The target was an IPExxxVDY family protein from Bacteroidota.

Target sequence: MRFRASFCDPFQPEIIELKGITTAAEALSFFQQVPWLNYLERMAGASHDAIFYAPSFEVENQANQHGLSISVAGEPQEYEFYVFYKRPKKVRKLFGLVEVLHPNYLSEIHGQTLQEAGEYLNALLRNDLDYLTTRVP

Starting antibody Fv, its heavy (H:) and light (L:) chains each numbered sequentially: VH: EVQLVQSGAEVKKPGESLKISCKGSGYTFKLSYIGWVRQMPGKGLEWMGDIYPYNSKTYYSEKFKVQVTISADKSISTAYLQWSSLKASDTAMYYCARLTSPGVISVNYWGQGTLVTVSS VL: DIVMTQTPLSLSVTPGQPASISCRSSQSFPGSNGDRGFHWYLQKPGQSPQLLIYEASLRLEGVPDRFSGSGSGTDFTLKISRVEAEDVGVYYCMQRVGAPITFGQGTKVEIK

The predicted pose of the binder on its target:
């Protein structure tokens, strides 16, 4: 399975395309090495206009366009992870009479720990769509 | 579900003070920025500033920096916009909005608005 | 401040006809994040603004497929392939790439 990944560095206006990341192992390794707490500490000391993004790791399975965006929000002493799940999804319209494909259906879950965010990432990387759709419907 | 509920419409006279509110629910209020947006009658949207409720760190656009005070009480999940002395030119609709990560969705939740009318 | 310039400022459209709204930013942001910081909002009469298109081209869930967004760099476009009565209101582009957040002036869409 091939993946595409990017990273939003809070202090740079340009989103960093992670061209060297294409496998599940590479994506997991990068996520585990992101200095999430260090970013929160540096953001707490920075002026508002020096911050472009929340720190965010984005990954998409190129075979089925299921993707996650994992970001952290808060302060060094109190923070939570947001997990955004973007995928093609059939949605019902006209009181259930018609199903249409939304190519970029977006759902989210907040209040996650780093460990929980890693579990969602592992599910994406092993293509466990039931895990993701059950928890971020 | 994320909701932002604002206080009701206000009719005031020039020189009076006013404090309007925006209460957030369905998320961890104190860990997300809340912004305020002005819409003068018949005009477009203007971003006024924002606050981080956890530590009350505020940012004001230069136009609004001395005209209003933005504050928050994280214990009741409420942000405030306040004038010490209203002017007729403060007549407008005021919206609060929750700011999110720019990597996915920027500003996706808005309050219903608070109409402030200042007239003699 | 980054100035967002919308054209036209007003449209009168016969029902079922297309509409097109342009938004230009005063600054270009190089790389992939230029279009990811641009969004479109609709404010229907008597309502608060609602996010319509995010990251220049992505429709929020519930937004009809007659709406499409495109563009990059400094030039962005919102298209409505067939305008319906429920599409009336004021459309705003918005940027959150640089501080502060800024909006376009708005484009009022009316049924003729």
């Amino acid at each position: 399975m091939r993946f595409r990944a990017s990273f939003c560095d809070p202090f740079q206006p340009e989103i960093i395309e992670l061209k060297g990341i294409t496998t599940a192992a590479e994506a997991l390794s990068f996520f585990q090495q992101v200095p999430w707490l260090n970013y929160l500490e540096r953001m707490a000391g920075a002026s508002h206009d020096a911050i472009f993004y929340a720190p965010s790791f984005e990954v998409e399975n190129q075979a089925n366009q299921h993707g996650l965006s994992i970001s952290v929000a808060g302060e060094p002493q109190e923070y939570e992870f947001y997990v955004f799940y973007k995928r093609p999804k059939k949605v019902r319209k006209l009181f259930g009479l018609v199903e249409v494909l939304h190519p970029n259906y977006l759902s989210e879950i907040h209040g996650q720990t780093l460990q929980e965010a890693g579990e969602y990432l592992n599910a994406l990387l092993r293509n466990d769509l039931d895990y993701l759709t059950t928890r971020v419907p | 579900e994320v909701q932002l509920v604002q206080s009701g419409a206000e009719v005031k006279k020039p020189g009076e003070s006013l404090k309007i509110s925006c209460k957030g629910s369905g998320y961890t209020f104190k860990l997300s920025y809340i912004g305020w947006v002005r819409q003068m009658p018949g005009k477009g949207l203007e971003w006024m500033g924002d606050i981080y409720p956890y530590n009350s760190k505020t940012y004001y656009s230069e136009k609004f920096k001395v005209q209003v005070t933005i504050s928050a009480d994280k214990s009741i999940s409420t942000a405030y916009l306040q004038w010490s002395s209203l002017k007729a030119s403060d007549t407008a609709m005021y919206y609060c909005a929750r700011l999110t990560s720019p990597g996915v969705i920027s500003v996706n939740y808005w309050g219903q608005g608070t109409l402030v009318t200042v007239s003699s | 401040d980054i100035v967002m310039t919308q054209t036209p400022l007003s449209l009168s459209v016969t029902p079922g006809q297309p509409a097109s709204i342009s938004c230009r930013s005063s600054q270009s942001f190089p790389g992939s994040n230029g279009d990811r910081g641009f969004h479109w909002y609709l404010q229907k009469p008597g309502q608060s603004p609602q996010l319509l298109i995010y990251e220049a081209s992505l429709r929020l869930e519930g937004v009809p497929d007659r709406f499409s967004g495109s563009g990059s760099g400094t030039d962005f476009t919102l298209k409505i392939s067939r305008v319906e009565a429920e599409d009336v209101g004021v459309y705003y582009c918005m940027q959150r790439v640089g501080a502060p957040i800024t909006f376009g002036q708005g484009t009022k869409v009316e049924i003729k």

None of these antibodies was made or assayed, so every structure and binding outcome is a prediction.

## Round 1: H:K57N and H:G103R

Together, H:K57N and H:G103R left the antibody about as likely to bind, by the model. In CDR-H2, the lysine had hydrogen-bonded to the backbone of target A46, a bond the shorter asparagine lost. In CDR-H3, neither glycine nor arginine held a lasting contact, while elsewhere H:S32 gained a hydrogen bond to target Y82. Loss and gain may have cancelled, and the starting antibody remained the working design.

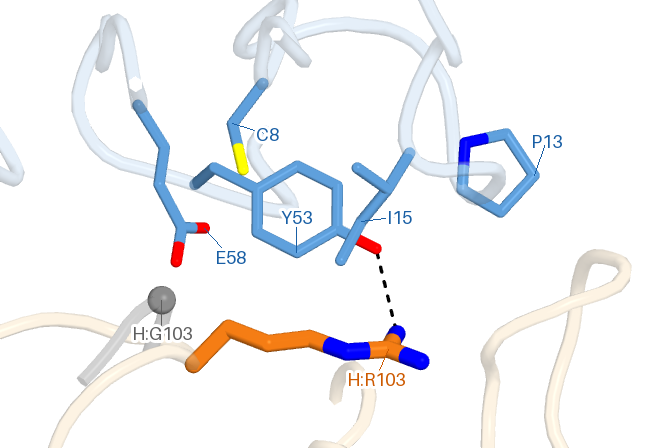
H:G103R near target C8, Y53 and E58, with the old side chain in gray, the new one in orange and target residues in blue. Throughout, dashed lines are the polar contacts of just the one model drawn; the description keeps to bonds found in a majority of the models.

## Round 2: L:Y54R

The framework mutation L:Y54R made no real difference to the predicted likelihood of binding and was not kept. Tyrosine and arginine both rested against target L106, a strand residue. Arginine carries its charge on a long hydrocarbon stem, which probably stood in for the ring.

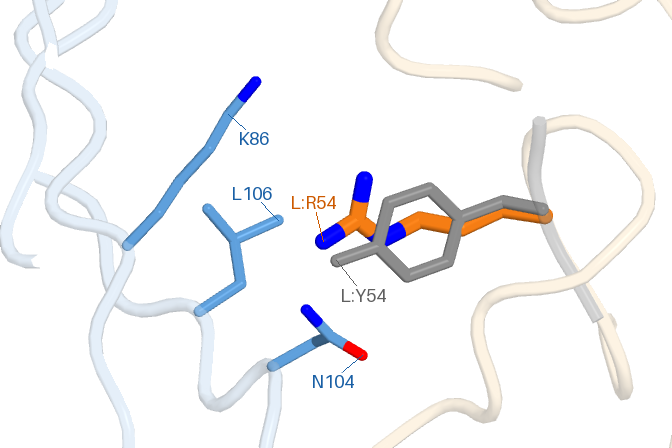
L:Y54R with target K86, N104 and L106.

## Round 3: H:V104D

With H:V104D, the model found binding neither more nor less likely. This CDR-H3 valine had lain against the hydrophobic target residues F84 and L106. Aspartate gave up that packing and put a negative charge near target E58. Both changes would ordinarily be unfavorable, so the contacts did not explain the result. The working design retained valine.

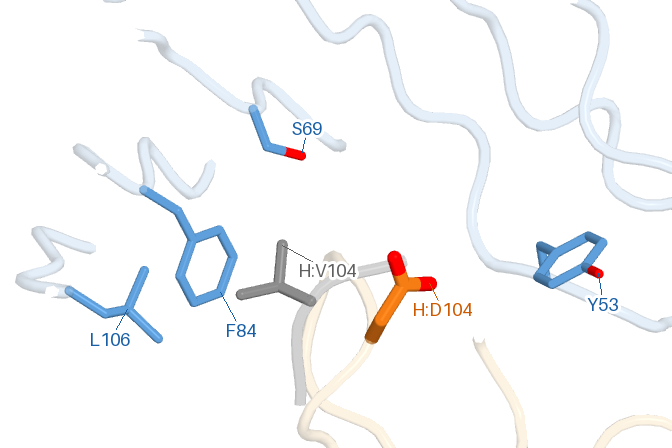
H:V104D among target Y53, S69, F84 and L106.

## Round 4: H:R98L

H:R98L left the modelled chance of binding about where it was. The CDR-H3 arginine had hydrogen-bonded to target Y82, whereas leucine, with no polar side-chain group, found no stable partner on the target. That bond apparently contributed little on balance. The mutation was set aside.

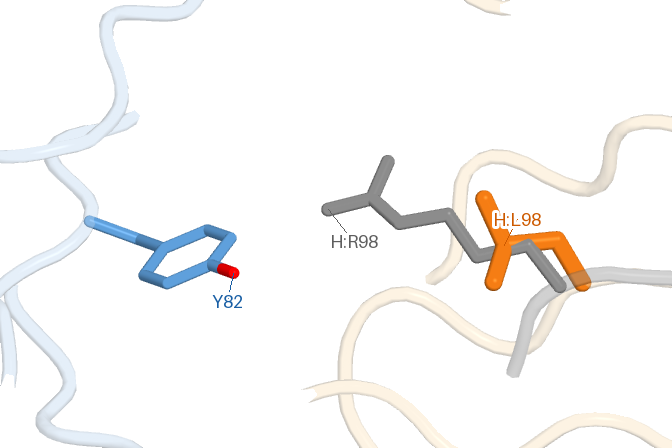
H:R98L beside target Y82.

## Round 5: H:L31R

H:L31R made the antibody far less likely to bind, by the model, and was discarded. The CDR-H1 leucine had nestled against target G74, E78, Y79 and E80, where a loop runs into a strand. The arginine variant could not be placed reliably on the target, leaving no new contacts to interpret. Although the glutamates might seem to invite a positive charge, the site probably depended on the fit of a compact, nonpolar side chain.

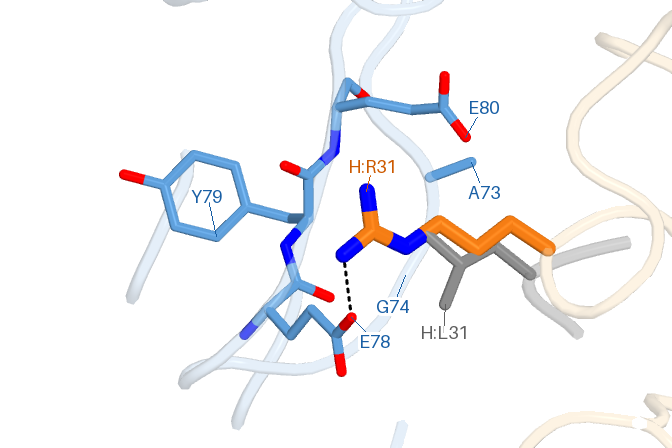
H:L31R with target A73, G74, E78, Y79 and E80.

## Round 6: L:R59Y

After L:R59Y in CDR-L2, binding was predicted to be about as likely as before. Arginine had only grazed target H102 and P103. Tyrosine settled against target H102 and Y105, and its backbone hydrogen-bonded to those of target N104 and L106.

The antibody also shifted, bringing H:T100 against target Y82 and L:L58 against target L106. Meanwhile H:L31 left target E80, and H:Y52 lost its bond to the backbone of target G74. Gains in one region seemed to be paid for in another, and the mutation was not adopted.

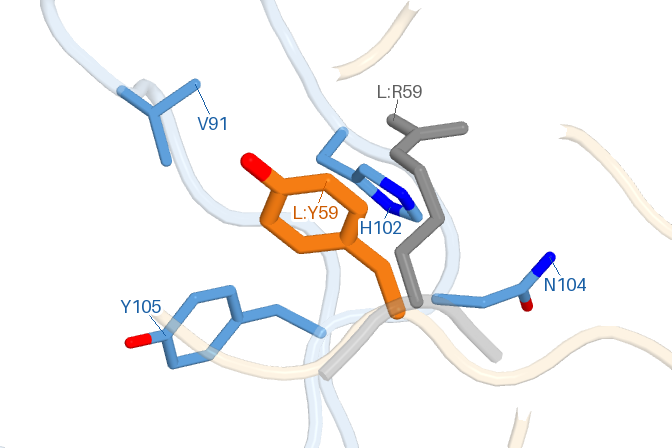
L:R59Y near target H102, N104 and Y105, with the old binder laid onto the new pose.

## Round 7: H:G26I

The model judged the antibody much less likely to bind with H:G26I. This CDR-H1 glycine had hydrogen-bonded through its backbone to target H110, but with isoleucine no trustworthy arrangement of the complex emerged. Glycine allows backbone angles that a branched residue resists, so the mutation may have distorted the loop. Glycine stayed.

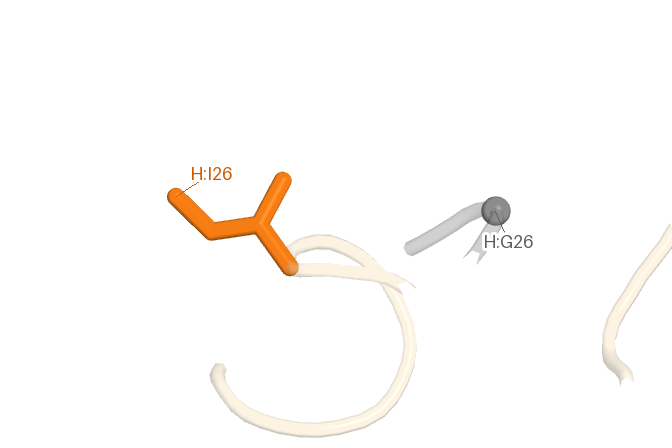
The H:G26I variant laid onto the earlier design's pose, with no target residue close enough to be drawn.

## Round 8: H:Y27T and L:L58N

Combining H:Y27T with L:L58N made binding less likely in the model, and neither was kept. H:Y27 had brushed target H110, while threonine made no persistent contact. L:L58 had leaned on target N104, while asparagine only skimmed target K86 and N104. H:T28 gained packing against target E80. The cost could have come from looser CDR-L2 packing or from losing an aromatic support for CDR-H1, since neither mutation was tried alone.

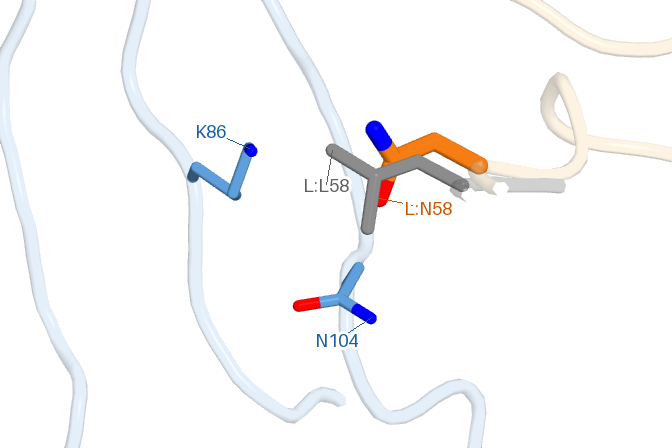
L:L58N beside target K86 and N104.

## Round 9: L:R36K

L:R36K had little effect on how likely the antibody was to bind, by the model. Like arginine, the CDR-L1 lysine lay against target I15 and formed a salt bridge with target E58, suggesting that either long, positive side chain could serve. Elsewhere, H:T28 gained packing with target E80 and H:R98 a salt bridge with target E108, without evident benefit. The working design was unchanged.

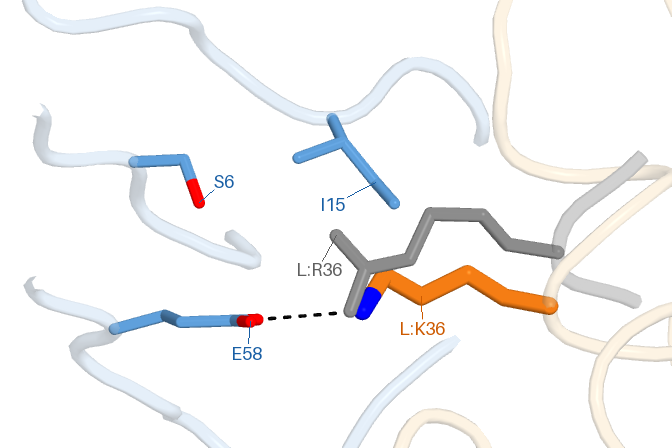
L:R36K with target S6, I15 and E58.

## Round 10: H:Y54I

H:Y54I made the antibody more likely to bind, by the model, and entered the working design. In CDR-H2, isoleucine met the same target loop residues as tyrosine, E75 and E78. The new contact came from H:K30, already salt-bridged to target E78, which now also pressed against it. The smaller side chain may have let the neighboring loops sit more snugly.

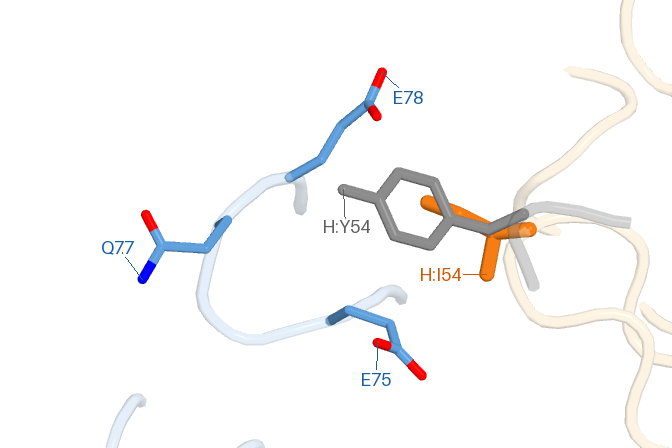
H:Y54I near target E75, Q77 and E78.

## Round 11: L:V97Y

Adding L:V97Y left binding about equally likely in the prediction. The CDR-L3 valine had made glancing contact with target F52, and tyrosine reached target P13, F52 and Y53 just as lightly. Extra bulk without close packing appeared to offer little, and it was not carried forward.

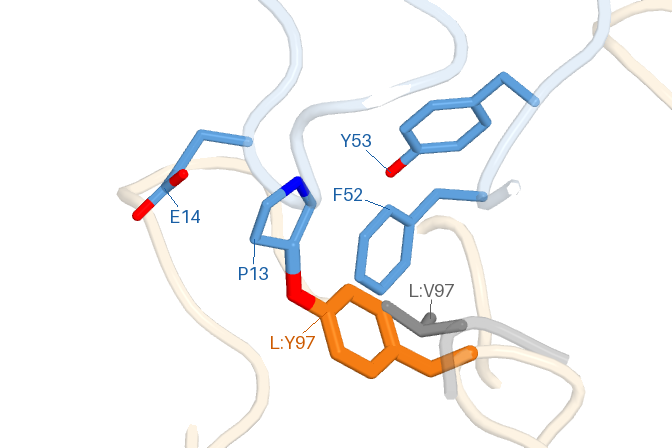
L:V97Y with target P13, E14, F52 and Y53.

## Round 12: H:S101L and H:G103P

The CDR-H3 pair H:S101L and H:G103P raised the modelled likelihood of binding, and both joined H:Y54I in the working design. Serine had scarcely reached target A54 and S71, whereas leucine fitted against target I51, Y53 and A54. Glycine had grazed target Y53, whereas proline sat against target C8, Y53 and S56.

In exchange, H:D50 lost its hydrogen bond to target H48, H:N55 its packing with target E75, and H:I105 its packing with target L106. Burying more nonpolar surface, perhaps with a stiffer loop, plausibly outweighed those losses, though neither mutation could be credited separately.

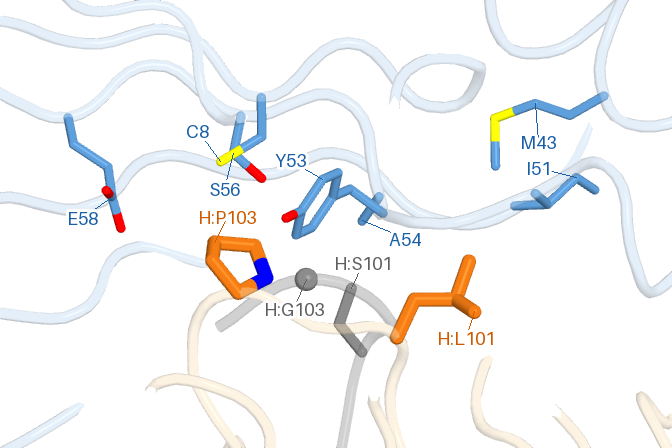
H:S101L and H:G103P among target C8, I51, Y53, A54 and S56.

## Round 13: H:P102A

With H:P102A, the antibody became more likely to bind according to the model, and the mutation was kept. Proline had rested on target Y53 and shared a backbone hydrogen bond with target A54. Alanine met target F84 instead, and the backbone bond passed to H:L101.

H:D50 regained target H48 and H:I105 regained target L106, although H:I54 left target E78 and H:L101 left target I51. Consecutive prolines may have constrained CDR-H3 too tightly, with alanine letting it settle.

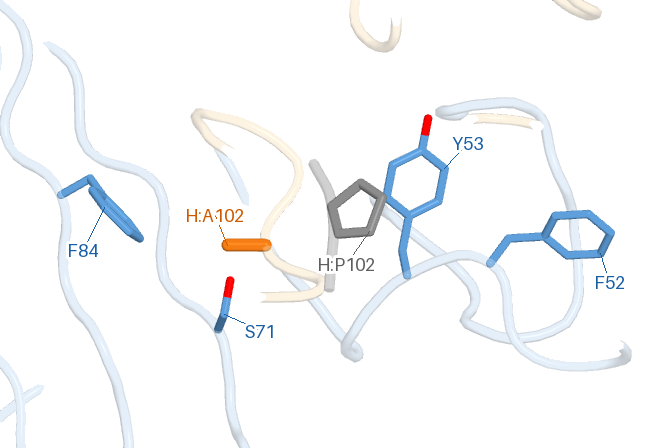
H:P102A with target F52, Y53, S71 and F84.

## Round 14: L:P30R

L:P30R produced an antibody that the model found about as likely to bind as the working design. The CDR-L1 proline had lain against target P13. Arginine instead ran alongside target E14 and formed a salt bridge with it, while L:Y54 gained a hydrogen bond to the backbone of target N104. Pairing charges means stripping water from them, which may have offset the gain. Proline was retained.

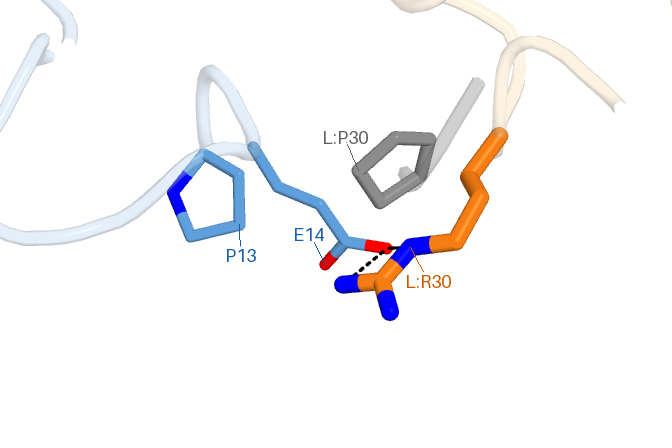
L:P30R beside target P13 and E14.

## Round 15: H:L31V and H:L101I

H:L31V and H:L101I together made binding less likely, by the model, and were dropped. H:L31 had contacted target Y79 and E80, while valine touched target A73, G74, E80 and Y82. H:I101 preserved leucine's packing with target Y53 and A54 and its backbone bond to the latter.

Although H:I54 recovered target E78, L:E55 lost its salt bridge with target K86, and L:R96 lost both its bond to the backbone of target F52 and its packing with target Y53. Both new side chains branch closer to the backbone than leucine, and either might have disturbed the fit enough to loosen the light chain's contacts.

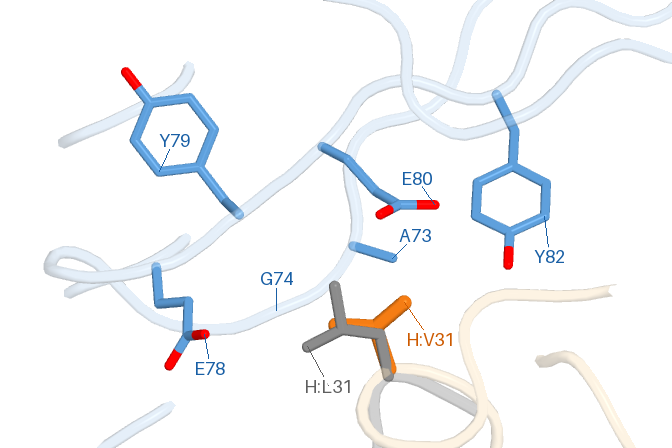
H:L31V among target A73, G74, Y79, E80 and Y82.

## The final design

The best design overall carried H:Y54I, H:S101L, H:P102A and H:G103P. By the model, it was far more likely to bind than the starting antibody, and its interface was predicted with confidence.

Final sequence: VH: EVQLVQSGAEVKKPGESLKISCKGSGYTFKLSYIGWVRQMPGKGLEWMGDIYPINSKTYYSEKFKVQVTISADKSISTAYLQWSSLKASDTAMYYCARLTLAPVISVNYWGQGTLVTVSS VL: DIVMTQTPLSLSVTPGQPASISCRSSQSFPGSNGDRGFHWYLQKPGQSPQLLIYEASLRLEGVPDRFSGSGSGTDFTLKISRVEAEDVGVYYCMQRVGAPITFGQGTKVEIK

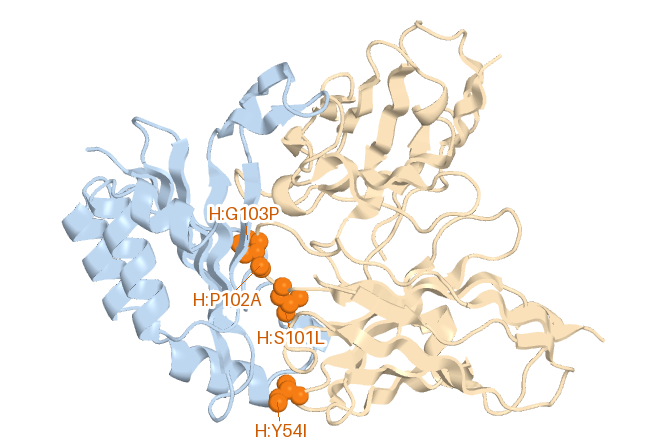
The whole final complex, with the target in pale blue, the binder in pale orange and side chains that differ from the start as orange spheres.

## What the predictions favored

The predictions favored a nonpolar CDR-H3: leucine at H:101 against target Y53 and A54, alanine at H:102 against target F84, and proline at H:103 against target C8, Y53 and S56. H:V104 and H:I105 extended this surface to target L106, though H:104 had tolerated aspartate in the starting antibody.

Along the acidic stretch from target E75 to E80, the preferred arrangement had leucine at H:31 and isoleucine at H:54, with H:T28, H:K30 and H:N55 as polar partners. H:D50 and H:Y59 held target H48. The light chain supplied a positive residue at L:36 for target E58, a negative one at L:55 for target K86, leucine at L:58 for target N104 and arginine at L:96 for target F52 and Y53.

Larger side chains at L:30 and L:97, or tyrosine at L:59, brought no predicted advantage. The clearest things to avoid were arginine at H:31 and isoleucine in place of glycine at H:26, followed by the pairings of H:Y27T with L:L58N and H:L31V with H:L101I.